# Designing a minibinder against a PemK/MazF family toxin

The target was a bacterial type II toxin-antitoxin system PemK/MazF family toxin.

Target sequence: MNPKPGEVWLVDLGLAAKMRPVVIISRYDPNPPRALVIYVPVTTQYRGSAYEVVLPKFPFLQEGSVANVQGLGSIPSVRLERKLGELSDEVMFNIKQALVFALDLEVDIQQDGSPDADA

Starting binder sequence: SVEEKVQNTVETILHLLGEGEMSLAEAKRFADSWLKNGWATREQYDEYVAEFEREAREQAARAAQ

Predicted structure:
Amino acid sequence: MNPKPGEVWLVDLGLAAKMRPVVIISRYDPNPPRALVIYVPVTTQYRGSAYEVVLPKFPFLQEGSVANVQGLGSIPSVRLERKLGELSDEVMFNIKQALVFALDLEVDIQQDGSPDADA
Amino acid sequence: SVEEKVQNTVETILHLLGEGEMSLAEAKRFADSWLKNGWATREQYDEYVAEFEREAREQAARAAQ
Repeated sequence: MNPKPGEVWLVDLGLAAKMRPVVIISRYDPNPPRALVIYVPVTTQYRGSAYEVVLPKFPFLQEGSVANVQGLGSIPSVRLERKLGELSDEVMFNIKQALVFALDLEVDIQQDGSPDADA
Repeated sequence: SVEEKVQNTVETILHLLGEGEMSLAEAKRFADSWLKNGWATREQYDEYVAEFEREAREQAARAAQ
């Protein structure tokens, strides 16, 4: 199973055995080199930090849910239990901006990945 | 539609309740939110909560055996 970025899944995080919603942030790859997905957890414990992105209201998330990029992690794809829904491109952009902040990245926005020089 | 999304979530909640992976209190908070946001009628809310309560009771009975 190869989820797409922006999908929200319930995940079994192992020994603690609590099912938690996560946002998939890894790129879609039909042939990933490892069976891992990169995710950001969703929580209702809002702390008002730059690591948190307030999510829109959805029937599949508790009221007041935020994406907490400080909890960034990876898990085996087999731990994805159930797809709950998808976030819009706008919400995903906000999450990616929070990731840039959280990872202390200095990313120059490049023109698209193809130079316009070939025909 | 919102109604379809609520129904899909109800099915997910019932599954989690049956596995002991969600508390009844948590399930009721979802239903409360749907009523508050106008995504469920009062009749739908009552039906969902009754289903959640039944599933939680059945799961508790299985766990006690």

All structures and changes in binding described here were computed, not measured.

## 1. Phe30 and Trp34

The first mutant put tyrosine in place of Phe30 and methionine in place of Trp34, both in the binder's second helix, and gave a large predicted loss. In the starting design, Phe30 lay against the target's Phe60, Leu61 and Gln62, while Trp34 rested on target Pro59 and hydrogen-bonded to its backbone. The mutant could not be placed reliably on the target. Methionine cannot donate that hydrogen bond and tyrosine adds a polar hydroxyl, so either swap may have hurt. The starting design remained the running best.

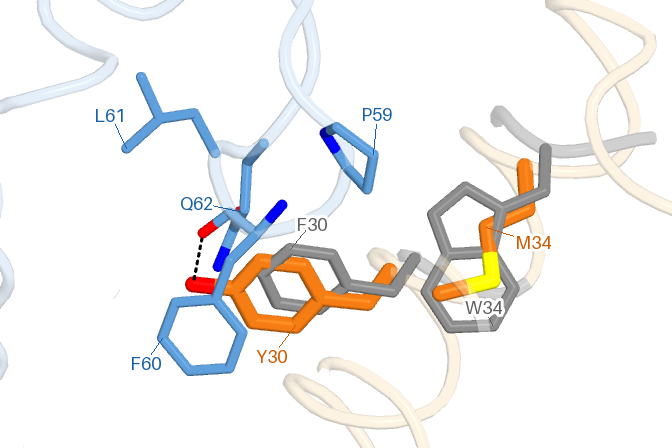
Tyrosine in place of Phe30 and methionine in place of Trp34 near target Pro59 to Gln62, with old side chains gray, new ones orange and target residues blue. The close-ups each come from a single predicted structure, whose polar contacts are dashed; the text goes by what most predictions agree on, which may be fewer bonds.

## 2. Thr12 and Phe30

Asparagine in place of the binder's Thr12, with alanine in place of Phe30, was predicted to be very damaging. Thr12, in the first helix, had touched target Arg82, and no dependable bound structure emerged after the swaps. Alanine probably left the target's Phe60 loop poorly covered, although the asparagine may have contributed too.

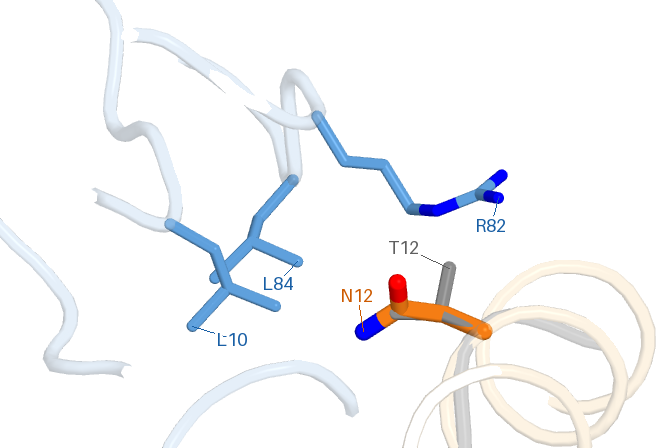
Asparagine in place of Thr12, overlaid on the earlier design's pose, with target Leu10, Arg82 and Leu84.

## 3. Lys36 and Glu51

With arginine in place of Lys36 and methionine in place of Glu51, the binder was superior by the score. Neither old residue had a steady partner on the target. Arg36, in the second helix, formed a salt bridge with target Glu63, while Met51, in the third, made no lasting contact. Binder Leu16 also gained packing against target Met19.

Arginine's long reach and broad charged group suit a carboxylate, making the bridge a plausible explanation, but neither swap was tested alone. Both were carried forward in the new running best.

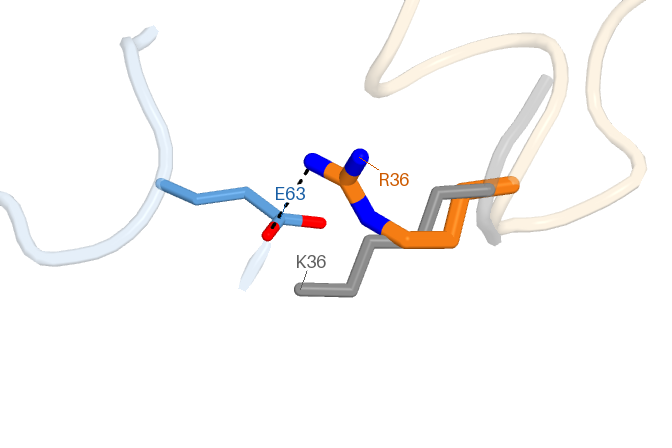
Arginine in place of Lys36, with target Glu63.

## 4. Leu16 and Glu21

Phenylalanine in place of Leu16 and leucine in place of Glu21 brought a large predicted loss. In the binder's first helix, Leu16 had nestled against target Leu10 and Met19, while Glu21, in the following loop, only grazed target Lys18 and Met19. The mutant's placement was too uncertain to show whether the rigid ring or the lost charge mattered more.

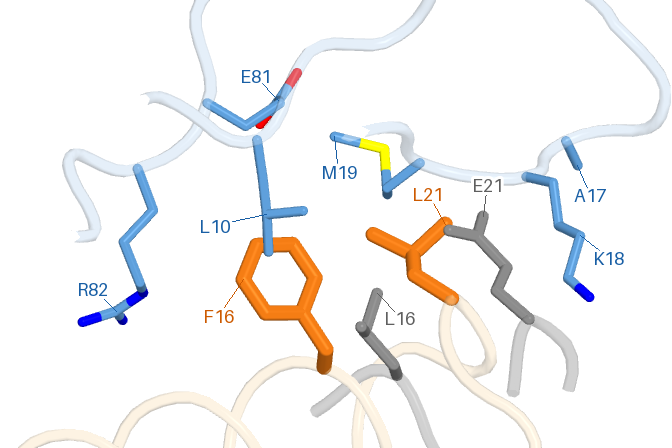
Phenylalanine in place of Leu16 and leucine in place of Glu21, with target Leu10, Ala17, Lys18, Met19, Glu81 and Arg82.

## 5. Glu26 and Phe30

A mutant with aspartate in place of Glu26 and methionine in place of Phe30 was far inferior by the score. Glu26, in the binder's second helix, had used its backbone to hydrogen-bond to target Gln62. No trustworthy complex was obtained. Flexible methionine may have been a poor substitute for a flat ring against the target loop, but aspartate also favors helices less than glutamate does.

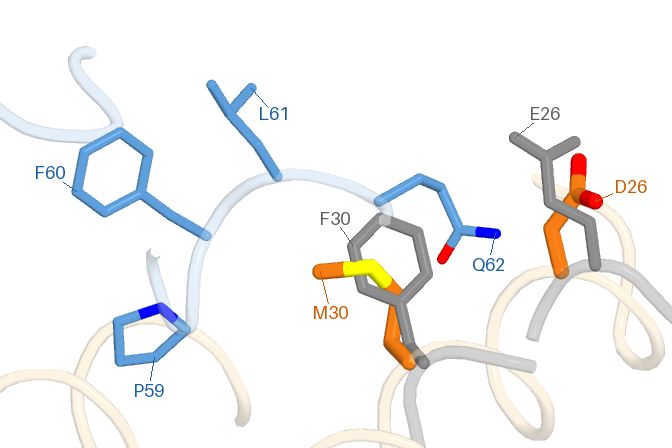
Methionine in place of Phe30 and aspartate in place of Glu26, with target Pro59 to Gln62.

## 6. Leu16 and Phe30

Glutamate in place of the binder's Leu16, together with tryptophan in place of Phe30, was predicted to be strongly harmful. Glu16 gave up the packing on target Leu10 and Met19 and merely brushed Lys18, while Trp30 kept the same partners as phenylalanine.

Elsewhere, binder Lys5 shifted from target Pro59 to Phe60, binder Thr12 left target Arg82, and binder Glu26 lost its bond to target Gln62. These scattered changes suggested that the binder sat differently, which either swap could have caused.

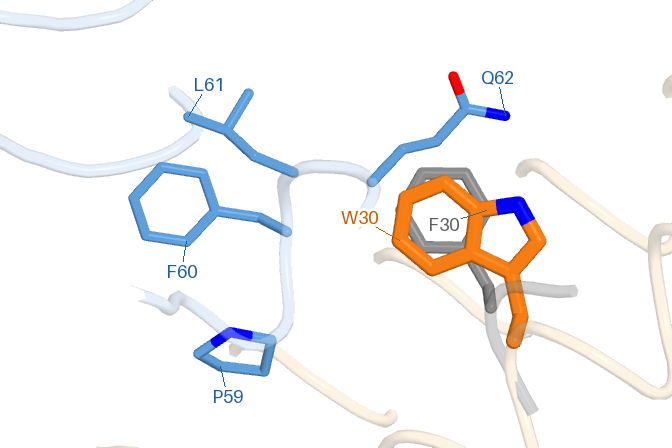
Tryptophan in place of Phe30, with target Pro59 to Gln62.

## 7. Glu26

On its own, methionine in place of the binder's Glu26 produced a large predicted loss. The bound arrangement became uncertain. The old contact did not explain this, since the hydrogen bond to target Gln62 came from the backbone, which methionine shares. The glutamate side chain may have mattered indirectly, perhaps through its charge.

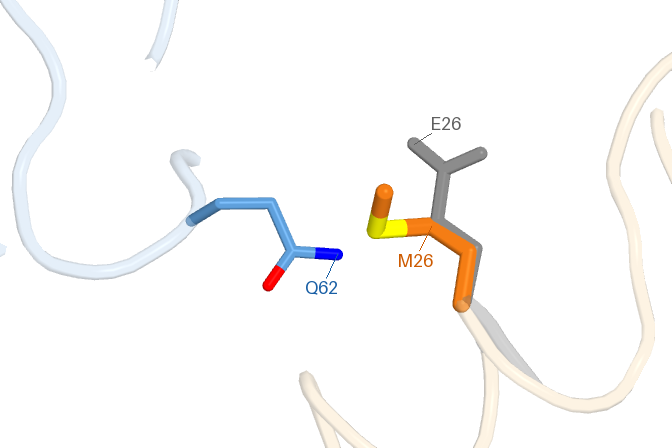
Methionine in place of Glu26, overlaid on the earlier design's pose, with target Gln62.

## 8. Glu21 and Phe30

Aspartate in place of Glu21 and arginine in place of Phe30 left the binder far inferior by the score. It found no well-defined position on the target. Glu21 had made only glancing contact, whereas Phe30 had lain against target Phe60 and Leu61. A charge beside those nonpolar residues was a likely cost, though it could not be separated from the shortening at position 21.

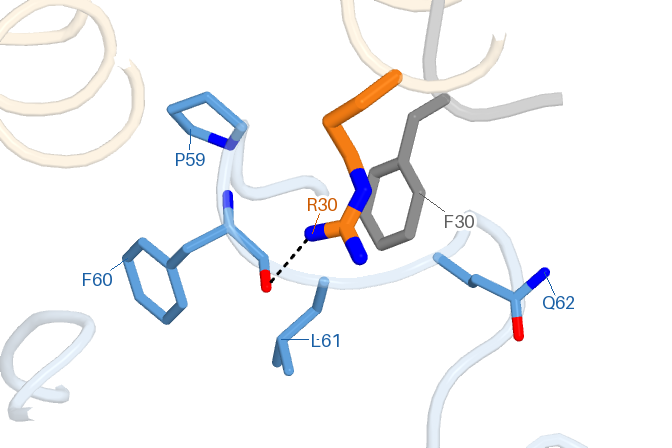
Arginine in place of Phe30, with target Pro59 to Gln62.

## 9. Lys5 and Leu16

Glutamate in place of Lys5 and aspartate in place of Leu16, both in the binder's first helix, were predicted to be tolerated, with little net change. Glu5 kept lysine's contact with target Pro59 and added Phe60. Asp16 traded packing on target Leu10 and Met19 for a salt bridge with target Arg82, which also gained a hydrogen bond with binder His15. The new contacts may have offset the lost packing. The running best stayed as it was.

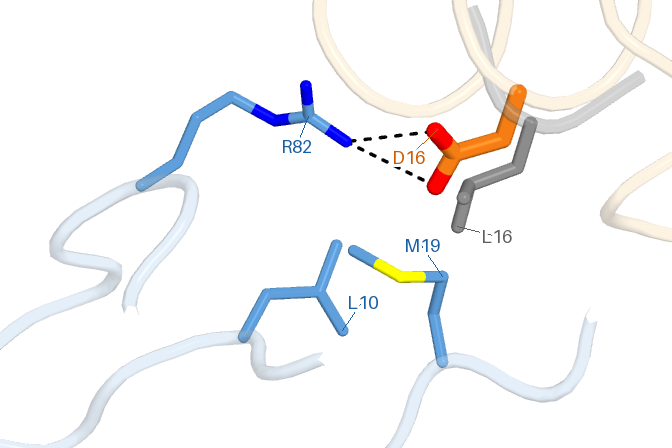
Aspartate in place of Leu16, with target Leu10, Met19 and Arg82.

## 10. Thr12 and Phe30

A large predicted loss followed from serine in place of the binder's Thr12 and isoleucine in place of Phe30. In the running best, Thr12 both leaned on target Arg82 and hydrogen-bonded to it, but the mutant's contacts could not be assigned with confidence. Serine keeps the hydroxyl and drops a methyl group, while isoleucine is nonpolar but branched, so packing could have suffered at either site.

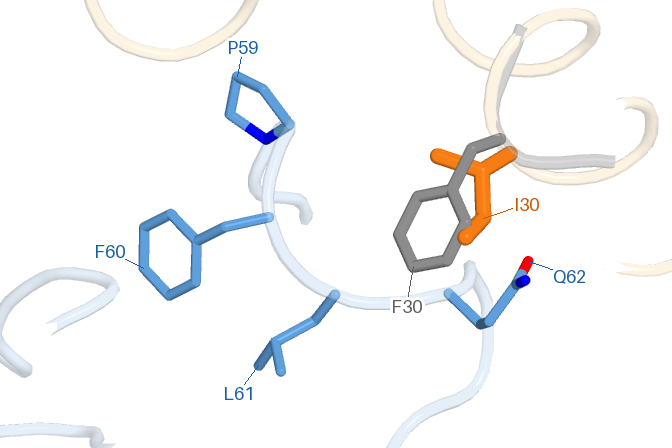
Isoleucine in place of Phe30, overlaid on the earlier design's pose, with target Pro59 to Gln62.

## 11. Leu16

Tyrosine in place of the binder's Leu16 was predicted to be harmless, with no clear benefit. The ring met target Leu10 and Met19 just as leucine had, suggesting that this nonpolar patch could accommodate a larger side chain. The swap was not carried forward.

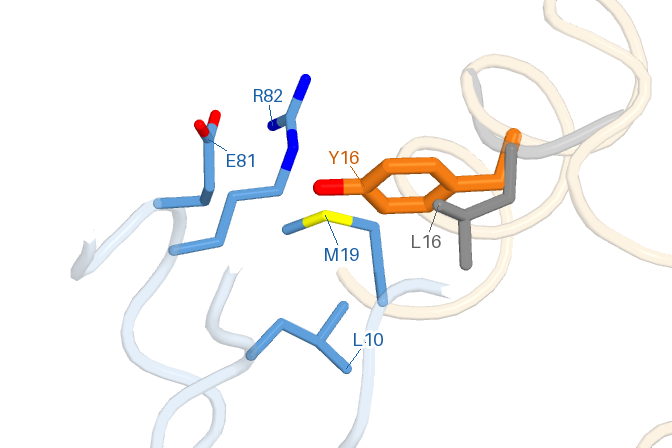
Tyrosine in place of Leu16, with target Leu10, Met19, Glu81 and Arg82.

## 12. Leu16

Phenylalanine in place of the binder's Leu16, this time alone, was predicted to be very damaging. It retained the contacts with target Leu10 and Met19 and even added Glu81 and Arg82. The contacts did not account for the loss, and bulk alone was an unlikely cause because tyrosine had been tolerated. This swap might, however, have been enough to explain the fourth mutant's outcome.

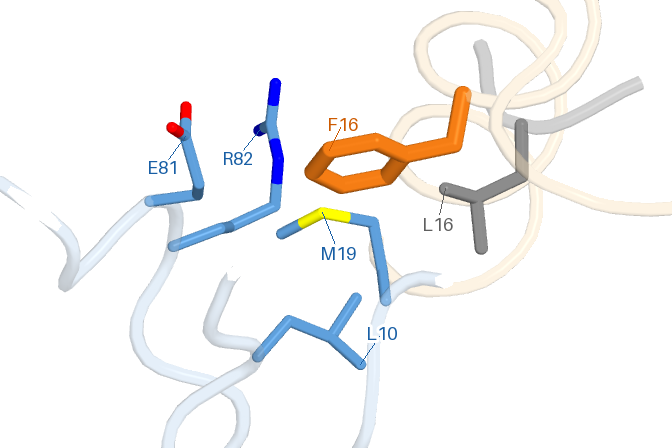
Phenylalanine in place of Leu16, with target Leu10, Met19, Glu81 and Arg82.

## 13. Arg29 and Trp34

With lysine in place of Arg29 and tyrosine in place of Trp34, both in the second helix, the binder was about level with the running best by the score. Lys29, like arginine, only skimmed target Gln62. Tyr34 preserved the packing on target Pro59 and the hydrogen bond to its backbone, suggesting that another aromatic donor could serve here.

Three binder residues lost contacts at little apparent cost: Leu16 with target Met19, Phe30 with target Phe60, and Asn37 with target Glu63. Neither swap was kept.

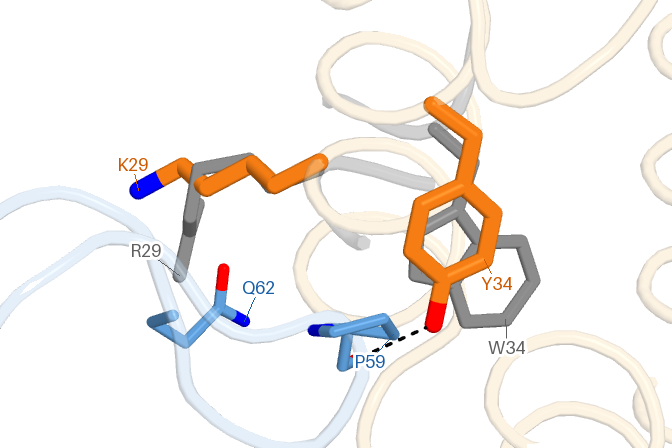
Tyrosine in place of Trp34 and lysine in place of Arg29, with target Pro59 and Gln62.

## 14. Val6

Tryptophan in place of Val6, in the binder's first helix, gave a large predicted loss. Valine had sat against target Pro59, and the mutant had no convincing bound position. Since binder Lys5, Trp34 and Trp39 also gathered around that proline, there was probably too little room for another large ring.

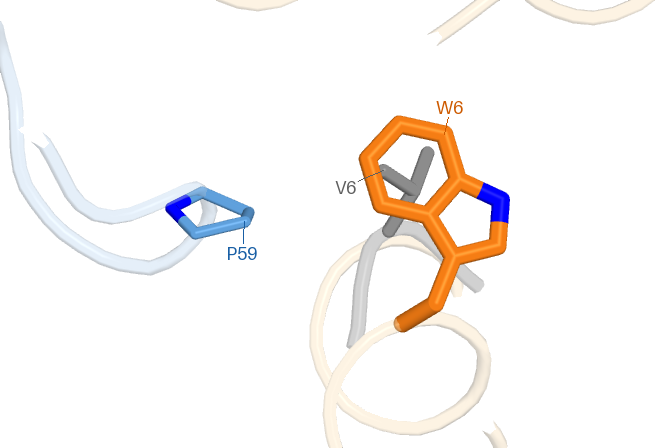
Tryptophan in place of Val6, with target Pro59.

## 15. His15

Tryptophan in place of His15, in the binder's first helix, was predicted to be advantageous. Histidine had made no persistent contact in the running best, whereas tryptophan lay against target Leu10, Glu81 and Arg82. Its broad ring probably covered the leucine and the hydrocarbon stems of the charged residues. This mutant became the running best.

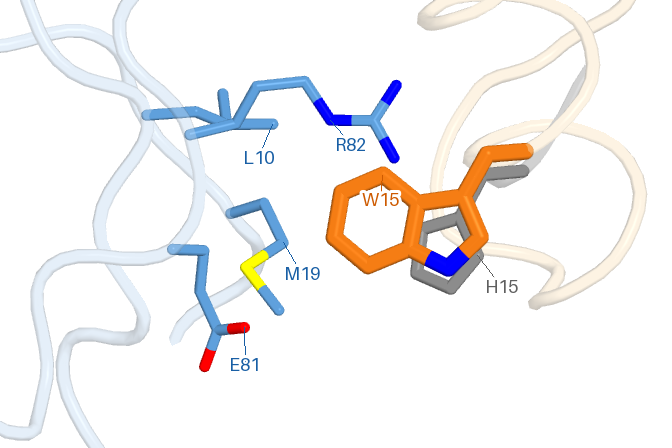
Tryptophan in place of His15, with target Leu10, Met19, Glu81 and Arg82.

## 16. Lys5

Glutamate in place of the binder's Lys5, now as a single swap, yielded a predicted gain. Lysine had touched target Pro59, and glutamate reached both Pro59 and Phe60. No salt bridge appeared, so the wider packing was a plausible cause. Asp16 may have masked this benefit in the ninth mutant, although that design also lacked Trp15. The swap was kept.

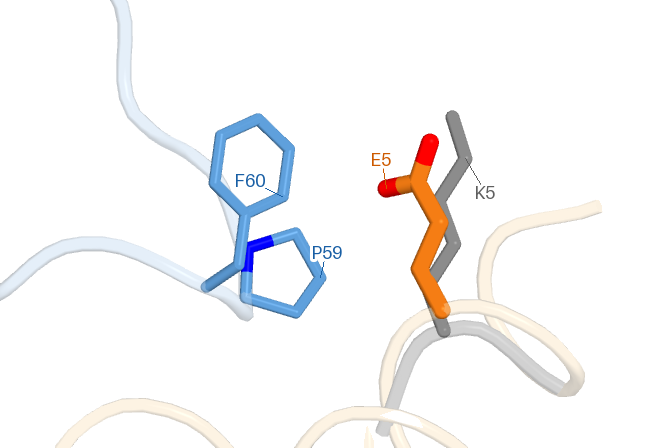
Glutamate in place of Lys5, with target Pro59 and Phe60.

## The best design and what the target favored

The overall best design carried Glu5, Trp15, Arg36 and Met51. It was far superior to the starting design by the score, and its interface was predicted with confidence.

Final binder sequence: SVEEEVQNTVETILWLLGEGEMSLAEAKRFADSWLRNGWATREQYDEYVAMFEREAREQAARAAQ

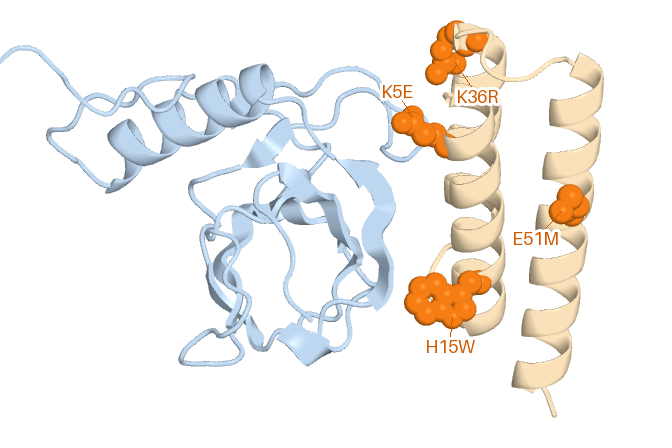
The whole final complex, with the target pale blue, the binder pale orange and side chains that differ from the start as orange spheres.

The predictions favored a binder that enclosed the target's loop from Lys57 to Glu63. Around target Pro59, this meant binder Glu5, a compact side chain such as valine at position 6, Trp39, and an aromatic hydrogen-bond donor at 34. Binder Thr9 and Phe30 covered target Phe60. The loop's charged ends were met by polar binder residues: Ser33, Asn37 and the positive Arg36 engaged target Glu63, and Asn37 also bonded to target Lys57. Positions 9, 33, 37 and 39 were never varied, so their roles rested on modelled contacts alone.

At the second patch, around target Leu10, Met19, Glu81 and Arg82, the predictions favored a broad ring at binder position 15, with Thr12 bonding to target Arg82 and Glu21 to the backbone of target Met19. Binder position 16 accepted leucine or tyrosine, and aspartate when paired with Glu5.

The predictions argued against tryptophan at binder position 6, phenylalanine at 16 and methionine at 26, each very damaging alone. They also favored keeping the binder's Phe30, since every mutant that replaced it showed a large predicted loss, although each also carried a second swap.